# Fitting a nanobody to a glutaredoxin domain-containing protein

A leucine on a helix of the target, a glutaredoxin domain-containing protein, lay at the center of the site explored here. With a methionine and a phenylalanine it formed a hydrophobic patch bordered by acidic side chains. The binder was a nanobody (VHH) of 126 residues. Every structure and every effect on binding described here was predicted by computation, not measured.

Target sequence: MNRIKVYTKDMCQACKMAKRVLTEGGVSFDEVFVDVHNDTETVEMLRLAGFRSFPVVMLDEDFDTAISGFHPPRLKAFIETVKEEA

Starting nanobody: QVQLQESGGGLVQAGGSLRLSCAASGRISGLSVNGWYRQAPGKEREFVATIYSRGRTYYADSVKGRFTISRDNAKNTVYLQMNSLKPEDTAVYYCAAIQYDRSRRSANESTYRLYWGQGTQVTVSS

Folding the sequences together gives this model.
């Protein structure tokens, strides 16, 4: 499993943009596609964790530093961390 | 495999206080995020508060300044201190927890499980 995990949904422009930043940054990530209408457990888990919008991007399974929505500076910080520790 | 048990609910007059507890038992390793939700009759379940593994907290706007979430890691217990209670706080309060489940390791699936307690009734009379 990769250190970066991205939760995405259908019809999500911000999700596409986040994945592009990660790919262009030269890091691998795992994608969890969330069917927001049927995957009640994952949706409620993300809401409990305080995330209000997709994508949700995690580094090393760390909820405290996870990114909700499209935030290029924070994504680039994750990219730098993964590359520096490679 | 995680059991969550709420306690501390009851009947209280408006302006009063209650402290809810949520004790976790069973296979509790990997618990990372704890929180509280509430549900009034005929309404959707509503987020109340979250506490992250490193102690950062987050609250719904309707409870900010009145409710405080905290955790005692030695007792595996999460608390919700509710002050300045209002009749609109009347609800069943559910604790919840997110656990990293090492047995569900898949690159393209969530590796987390969400657990709920059974709920405790809080009733605030005017």
């Amino acid at each position: 499993m990769n250190r970066i995990k991205v939760y995405t949904k259908d019809m999500c422009q911000a999700c596409k943009m986040a994945k592009r930043v990660l790919t262009e940054g030269g890091v691998s990530f795992d994608e969890v596609f969330v069917d927001v209408h049927n995957d009640t457990e994952t949706v409620e888990m993300l809401r409990l964790a305080g995330f209000r919008s997709f994508p949700v991007v995690m580094l090393d399974e760390d909820f405290d530093t996870a990114i909700s929505g499209f935030h290029p500076p924070r994504l680039k910080a994750f990219i730098e961390t993964v590359k520096e520790e490679a | 495999q995680v059991q969550l048990q709420e306690s501390g609910g009851g009947l209280v007059q408006a302006g009063g206080s209650l402290r809810l507890s949520c004790a976790a038992s069973g296979r509790i390793s990997g618990l990372s995020v704890n929180g509280w939700y509430r549900q009034a009759p005929g309404k959707e379940r509503e987020f109340v508060a979250t506490i992250y593994s490193r102690g950062r907290t987050y609250y719904a706007d309707s409870v900010k300044g009145r409710f405080t979430i905290s955790r005692d890691n030695a007792k595996n217990t999460v608390y919700l201190q509710m002050n300045s209670l209002k009749p609109e706080d009347t609800a069943v309060y559910y604790c919840a927890a997110i656990q990293y489940d090492r047995s569900r390791r898949s690159a393209n699936e969530s590796t987390y499980r969400l657990y709920w307690g059974q709920g405790t009734q809080v009733t605030v009379s005017s």

Residues are numbered sequentially along each chain, not by an antibody scheme. In the starting model, target Leu48 was surrounded by binder Tyr37, Thr50, Ala96 and Ile98. The binder's CDR3 loop covered target Met45 and Phe63, while CDR2 met target Asp62 and Asp64. A script chose the mutations, and each trial was built on the running best and compared with it.

## Trial 1: R104S

R104S left predicted affinity about the same and was not kept. In CDR3, binder Arg104 had formed a salt bridge with target Glu41, whereas the short, neutral serine found no lasting partner. A new hydrogen bond from binder Asn108 to the backbone of target Glu31 may have offset the loss.

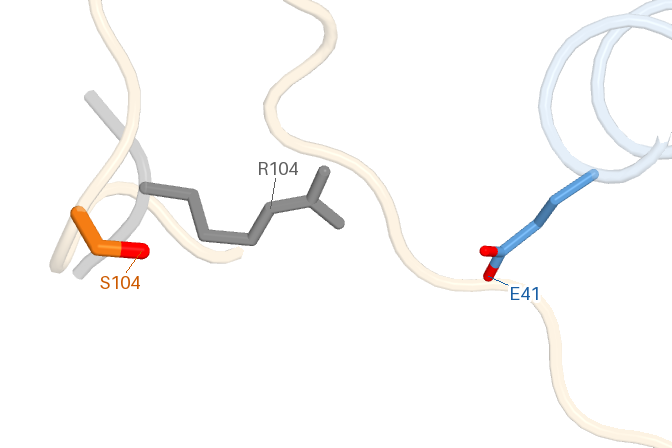
R104S beside target Glu41, with the old side chain in gray, the new one in orange and the target in blue. These views use one predicted model apiece and draw its polar contacts as dashes; the description keeps to bonds found in a majority of the models.

## Trial 2: I98M/R105N

With I98M/R105N, computed binding went down, and the starting design stayed. Both positions lay in CDR3. Met98 touched target Met45, Leu48 and Phe63, as isoleucine had, and position 105 only grazed target Met1 either way. Binder Tyr112 lost a hydrogen bond to target Glu61. Flexible methionine may have suited the patch less well than branched isoleucine, but neither mutation was tested alone.

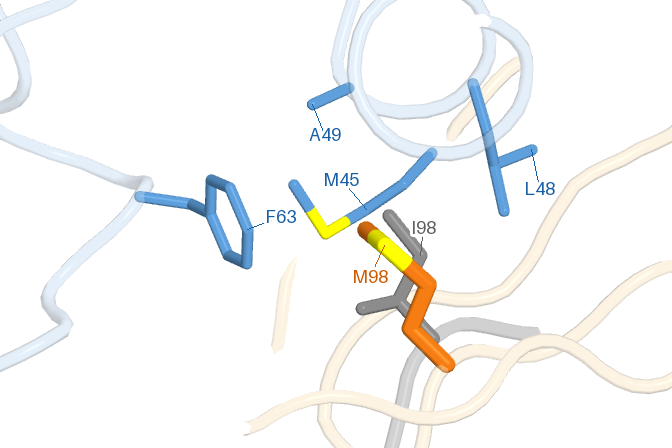
I98M among target Met45, Leu48, Ala49 and Phe63.

## Trial 3: Y52F

Y52F was predicted to be tolerated, without a gain, and was set aside. Removing the hydroxyl cost this CDR2 residue its hydrogen bond to the backbone of target Ala49, but the ring still rested against target Ala49, Phe63 and Asp64. That bond therefore seemed dispensable.

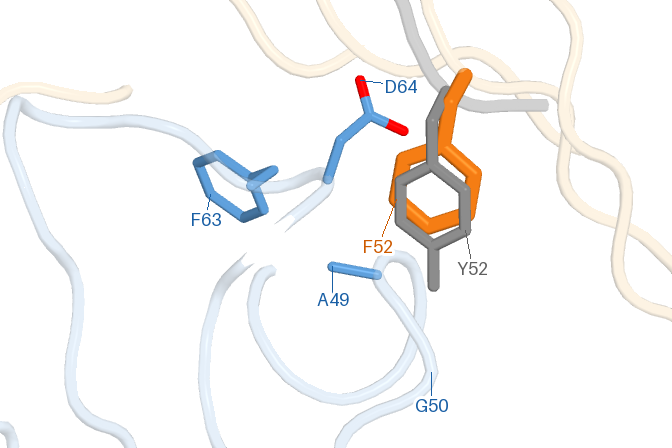
Y52F near target Ala49, Gly50, Phe63 and Asp64.

## Trial 4: Y52L/Y100R

Y52L/Y100R ranked better and became the running best. In CDR3, Tyr100 had hardly reached target Glu61, whereas the positively charged Arg100 formed a salt bridge with it. Binder Leu52 kept contact with target Ala49 and Asp64 but gave up Phe63 and the backbone hydrogen bond. The new charge pair was a plausible source of the gain, although the two mutations were not separated.

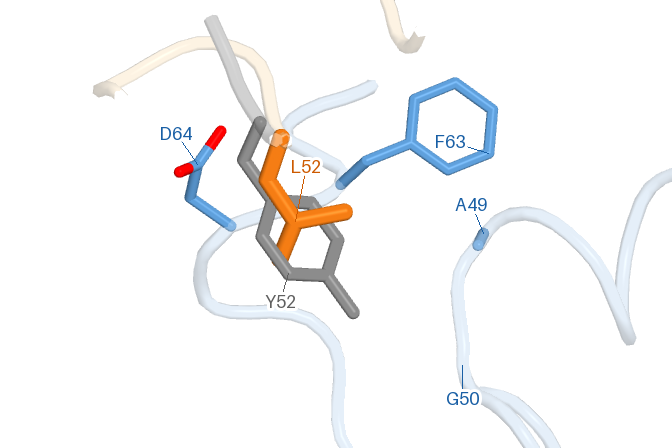
Y52L with target Ala49, Gly50, Phe63 and Asp64.

## Trial 5: G35R/L114N

G35R/L114N was predicted to be severely damaging and was dropped. Binder Gly35, in CDR1, had sat just within reach of target Leu48, and Leu114, in CDR3, had lain against target Glu44 and Met45. The variant could not be placed reliably on the target. Crowding by arginine, loss of hydrophobic contact with asparagine, or both could have been responsible.

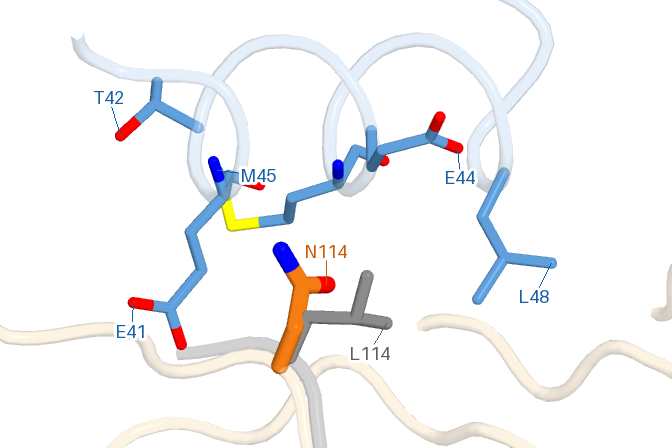
L114N laid onto the earlier design's pose, near target Glu41, Glu44, Met45 and Leu48.

## Trial 6: Y58N/S110P

Y58N/S110P ranked about level with the running best and did not replace it. In CDR2, Asn58 lost the tyrosine's contact with target Gly50. In CDR3, Pro110 lacked the serine's hydrogen bond to target Tyr7 but leaned on both that ring and target Val32. The changes may have been minor or may have cancelled out.

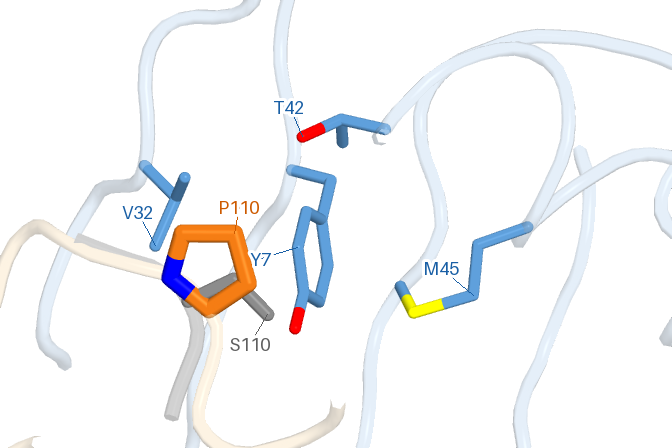
S110P beside target Tyr7, Val32, Thr42 and Met45.

## Trial 7: S110Y/L114D

For S110Y/L114D, predicted affinity was far lower, and the pair was discarded. No dependable model of the complex emerged. Judging from the earlier pose, binder Asp114 would have put a negative charge beside target Glu44 and removed a hydrophobic partner for Met45. Binder Tyr110 might also have been too large for the space beside target Tyr7.

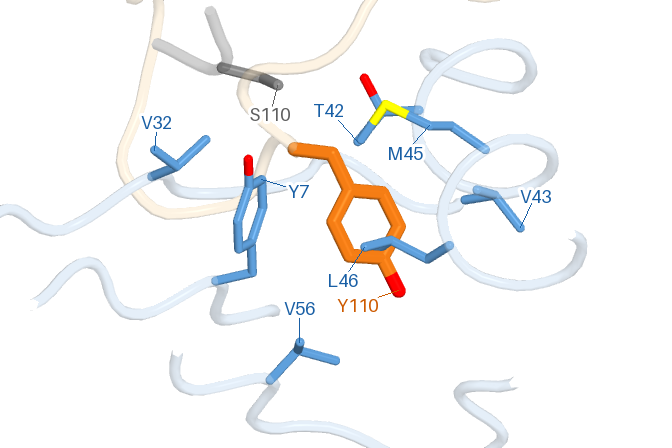
S110Y laid onto the earlier design's pose, near target Tyr7, Val32, Thr42 and Met45.

## Trial 8: S53N

S53N made no appreciable difference to computed binding and was not retained. This CDR2 position bonded to target Asp64 through its own backbone both before and after. A main-chain hydrogen bond can survive a side-chain swap, which probably explained the tolerance.

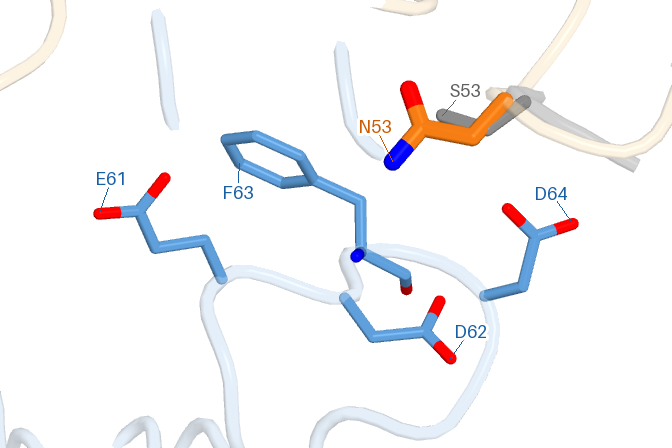
S53N alongside target Glu61, Asp62, Phe63 and Asp64.

## Trial 9: Y58F/R104W

After Y58F/R104W, the ranking was essentially unchanged, and the running best stood. Binder Phe58 lost contact with target Gly50 and only brushed Ala49. Binder Arg104 had been marginal to target Glu41 in the running best, and tryptophan made no stable contact in its place. Together with the earlier substitutions, this suggested that neither position contributed much.

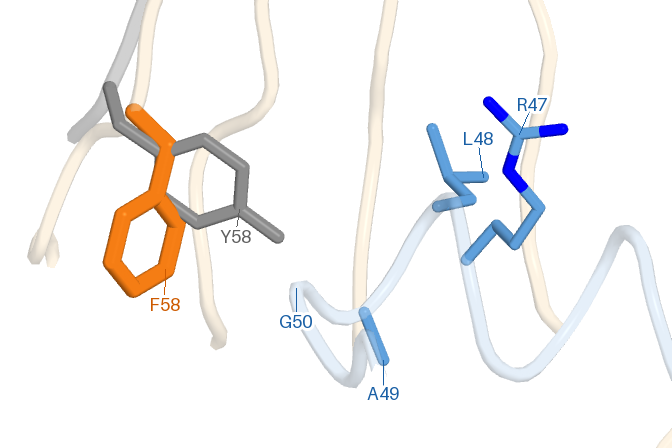
Y58F near target Arg47, Leu48, Ala49 and Gly50.

## Trial 10: R54G/S106R

R54G/S106R was predicted to be neutral and was not carried forward. In CDR2, Gly54 kept the backbone hydrogen bond to target Asp64 but lost the arginine's packing there and its salt bridge with target Asp62. Position 106, in CDR3, only skimmed target Met1 with either residue. The salt bridge may have been worth little, as is common near solvent, or Arg106 may have compensated.

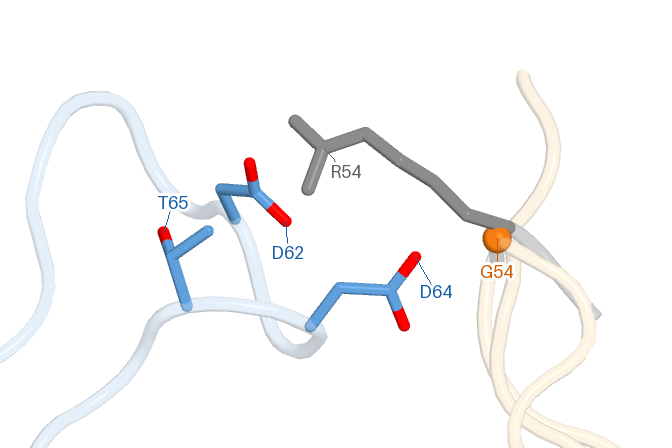
R54G beside target Asp62, Asp64 and Thr65.

## Trial 11: T50W

T50W sent computed binding sharply down and was rejected. In CDR2, Thr50 had both nestled against target Leu48 and hydrogen-bonded to its backbone, a double role suited to a small side chain with a methyl and a hydroxyl. With tryptophan, the binder's placement became uncertain, probably because the large ring did not fit.

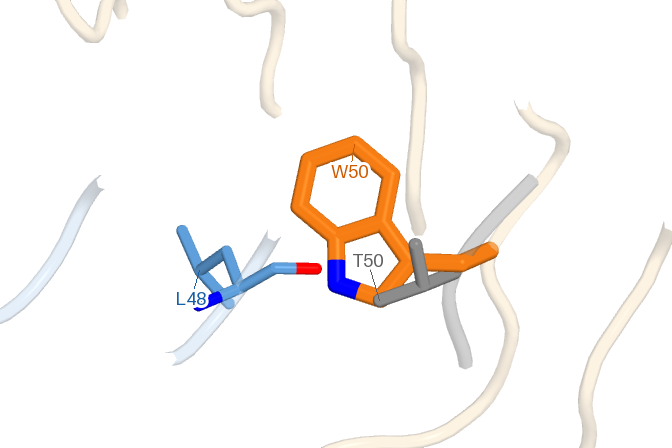
T50W next to target Leu48.

## Trial 12: G35D

G35D ranked far worse and was not kept. The slight contact between binder Gly35 and target Leu48 gave way to a complex that could not be modelled with confidence. Glycine has no side chain, so it may have supplied room for the leucine. Aspartate would have added both bulk and charge next to that hydrophobic group.

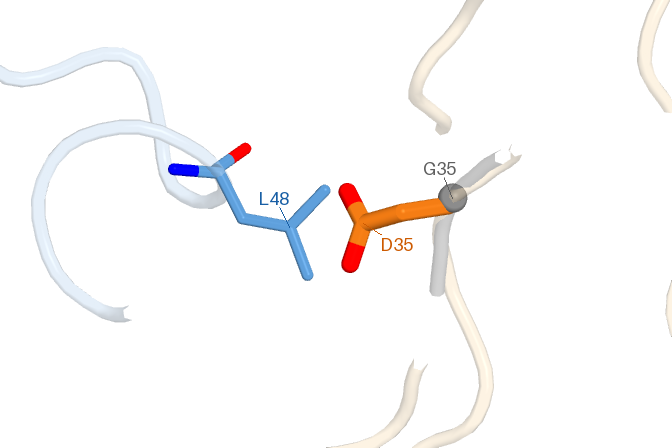
G35D laid onto the earlier design's pose, beside target Leu48.

## Trial 13: R100K

With R100K, predicted affinity held steady, and arginine was retained. Binder Lys100 also formed a salt bridge with target Glu61, suggesting that a long, positive side chain was enough here, whatever the shape of its tip.

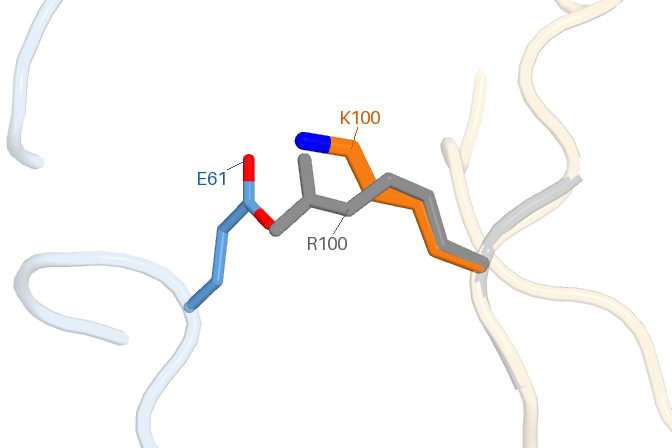
R100K with target Glu61.

## Trial 14: R105I/S106R

R105I/S106R was predicted to improve binding and became the running best. The pair moved a positive charge one step along CDR3. Both positions made only glancing contact with target Met1 before and after, so the contacts did not explain the gain, and neither mutation could be credited alone.

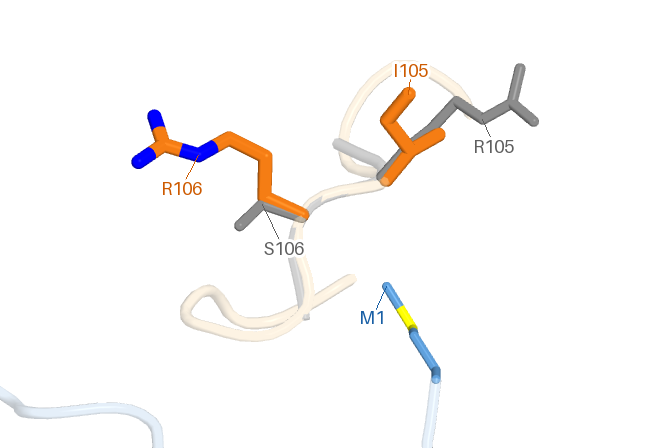
R105I and S106R near target Met1.

## Trial 15: R54Y/Y112V

R54Y/Y112V was predicted to impair binding greatly and was dropped. Binder Tyr54 still touched target Asp64 but lost the backbone hydrogen bond to it and the salt bridge with Asp62. In CDR3, Val112 contacted target Glu61 and Phe63, as tyrosine had, but neighboring loop residues lost interactions with target Lys5, Tyr7 and Asp30. Because an earlier pair had tolerated losing Arg54, the missing ring at 112 was a reasonable suspect, though Tyr54 could also have been harmful.

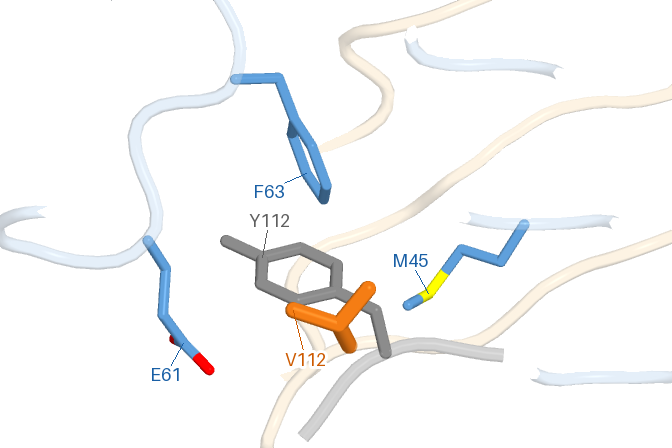
Y112V among target Met45, Glu61 and Phe63.

## Trial 16: Y112F

With Y112F, computed binding went up, giving a new running best. In the preceding design, binder Tyr112 had touched target Glu61 and Phe63 without its original hydrogen bonds. Phe112 kept both contacts and added target Met45. Shedding an unpaired hydroxyl may have let the ring settle more fully into the hydrophobic patch.

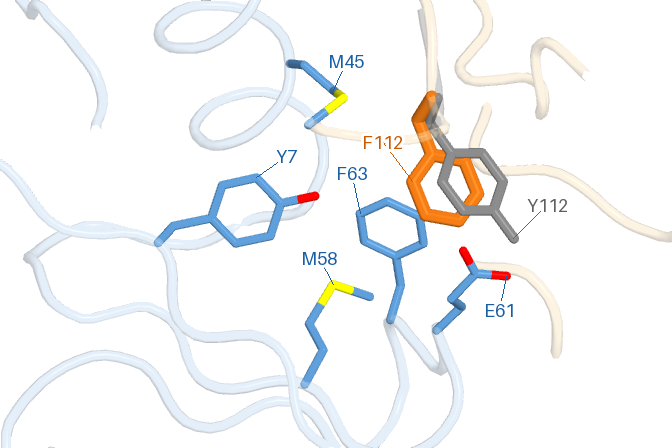
Y112F with target Tyr7, Met45, Met58, Glu61 and Phe63.

## Trial 17: G35F

G35F gave a much lower predicted affinity and was discarded. Binder Phe35 pressed against target Leu48 and Ala49, but binder Thr50 lost its hold on Leu48, and binder Leu52 lost Ala49. The ring apparently displaced existing contacts. Since a hydrophobic residue fared poorly here, as aspartate had, lack of space was the likeliest shared cause.

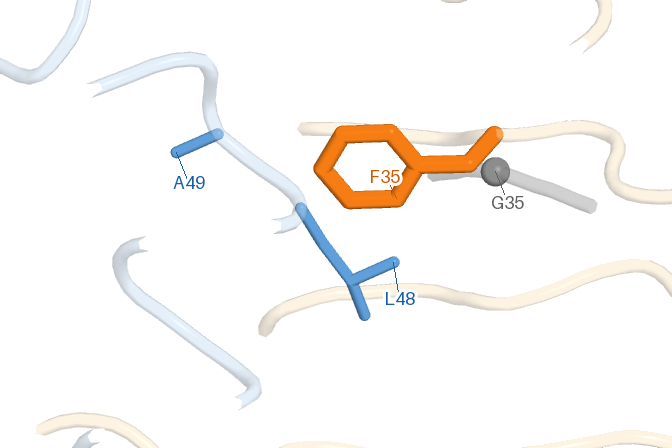
G35F beside target Leu48 and Ala49.

## Trial 18: L114Q

L114Q ranked worse and was not adopted. Binder Leu114 had lain across target Glu41, Glu44 and Met45, with a backbone hydrogen bond to Glu41. Glutamine retained only Met45, adding a bond to its backbone, while binder Arg104 and Arg113 lost their salt bridges with target Glu41. New framework contacts with target Glu44 and Arg47 did not make up the difference. A preference for a nonpolar side chain would fit this result and both earlier pairs involving position 114.

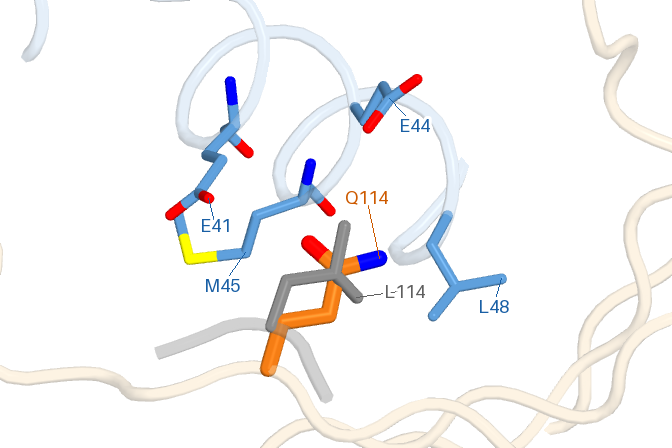
L114Q near target Glu41, Glu44, Met45 and Leu48.

## The final design

The best design overall came from trial 16 and carried Y52L/Y100R/R105I/S106R/Y112F. It ranked far better than the start, and its interface was predicted with confidence.

Final nanobody: QVQLQESGGGLVQAGGSLRLSCAASGRISGLSVNGWYRQAPGKEREFVATILSRGRTYYADSVKGRFTISRDNAKNTVYLQMNSLKPEDTAVYYCAAIQRDRSRIRANESTFRLYWGQGTQVTVSS

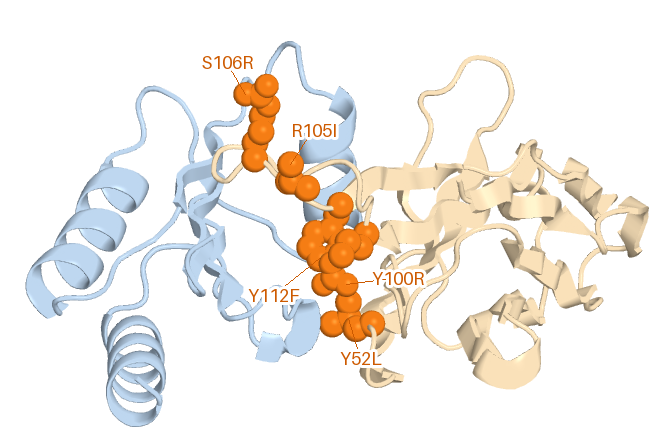
The whole final complex, with the target in pale blue, the binder in pale orange and the side chains that differ from the start as orange spheres.

## What this target wants from a binder

The predictions favored a close fit around target Leu48, lined by binder Val33, Tyr37, Thr50 and Ile98, with glycine at 35 apparently leaving room. Over target Met45 and Phe63, they favored hydrophobic binder residues: isoleucine at 98, phenylalanine at 112 and leucine at 114.

At the acidic border, the better-ranked designs paired target Glu61 with arginine or lysine at binder position 100, and held target Asp64 through the CDR2 backbone. Binder positions 52, 53, 58 and 104 accepted the substitutions tried, and not every salt bridge appeared necessary.

The predictions argued against adding a side chain at binder position 35, bulk at 50, or a polar or acidic residue at 114. Less certainly, they disfavored giving up the aromatic ring at 112.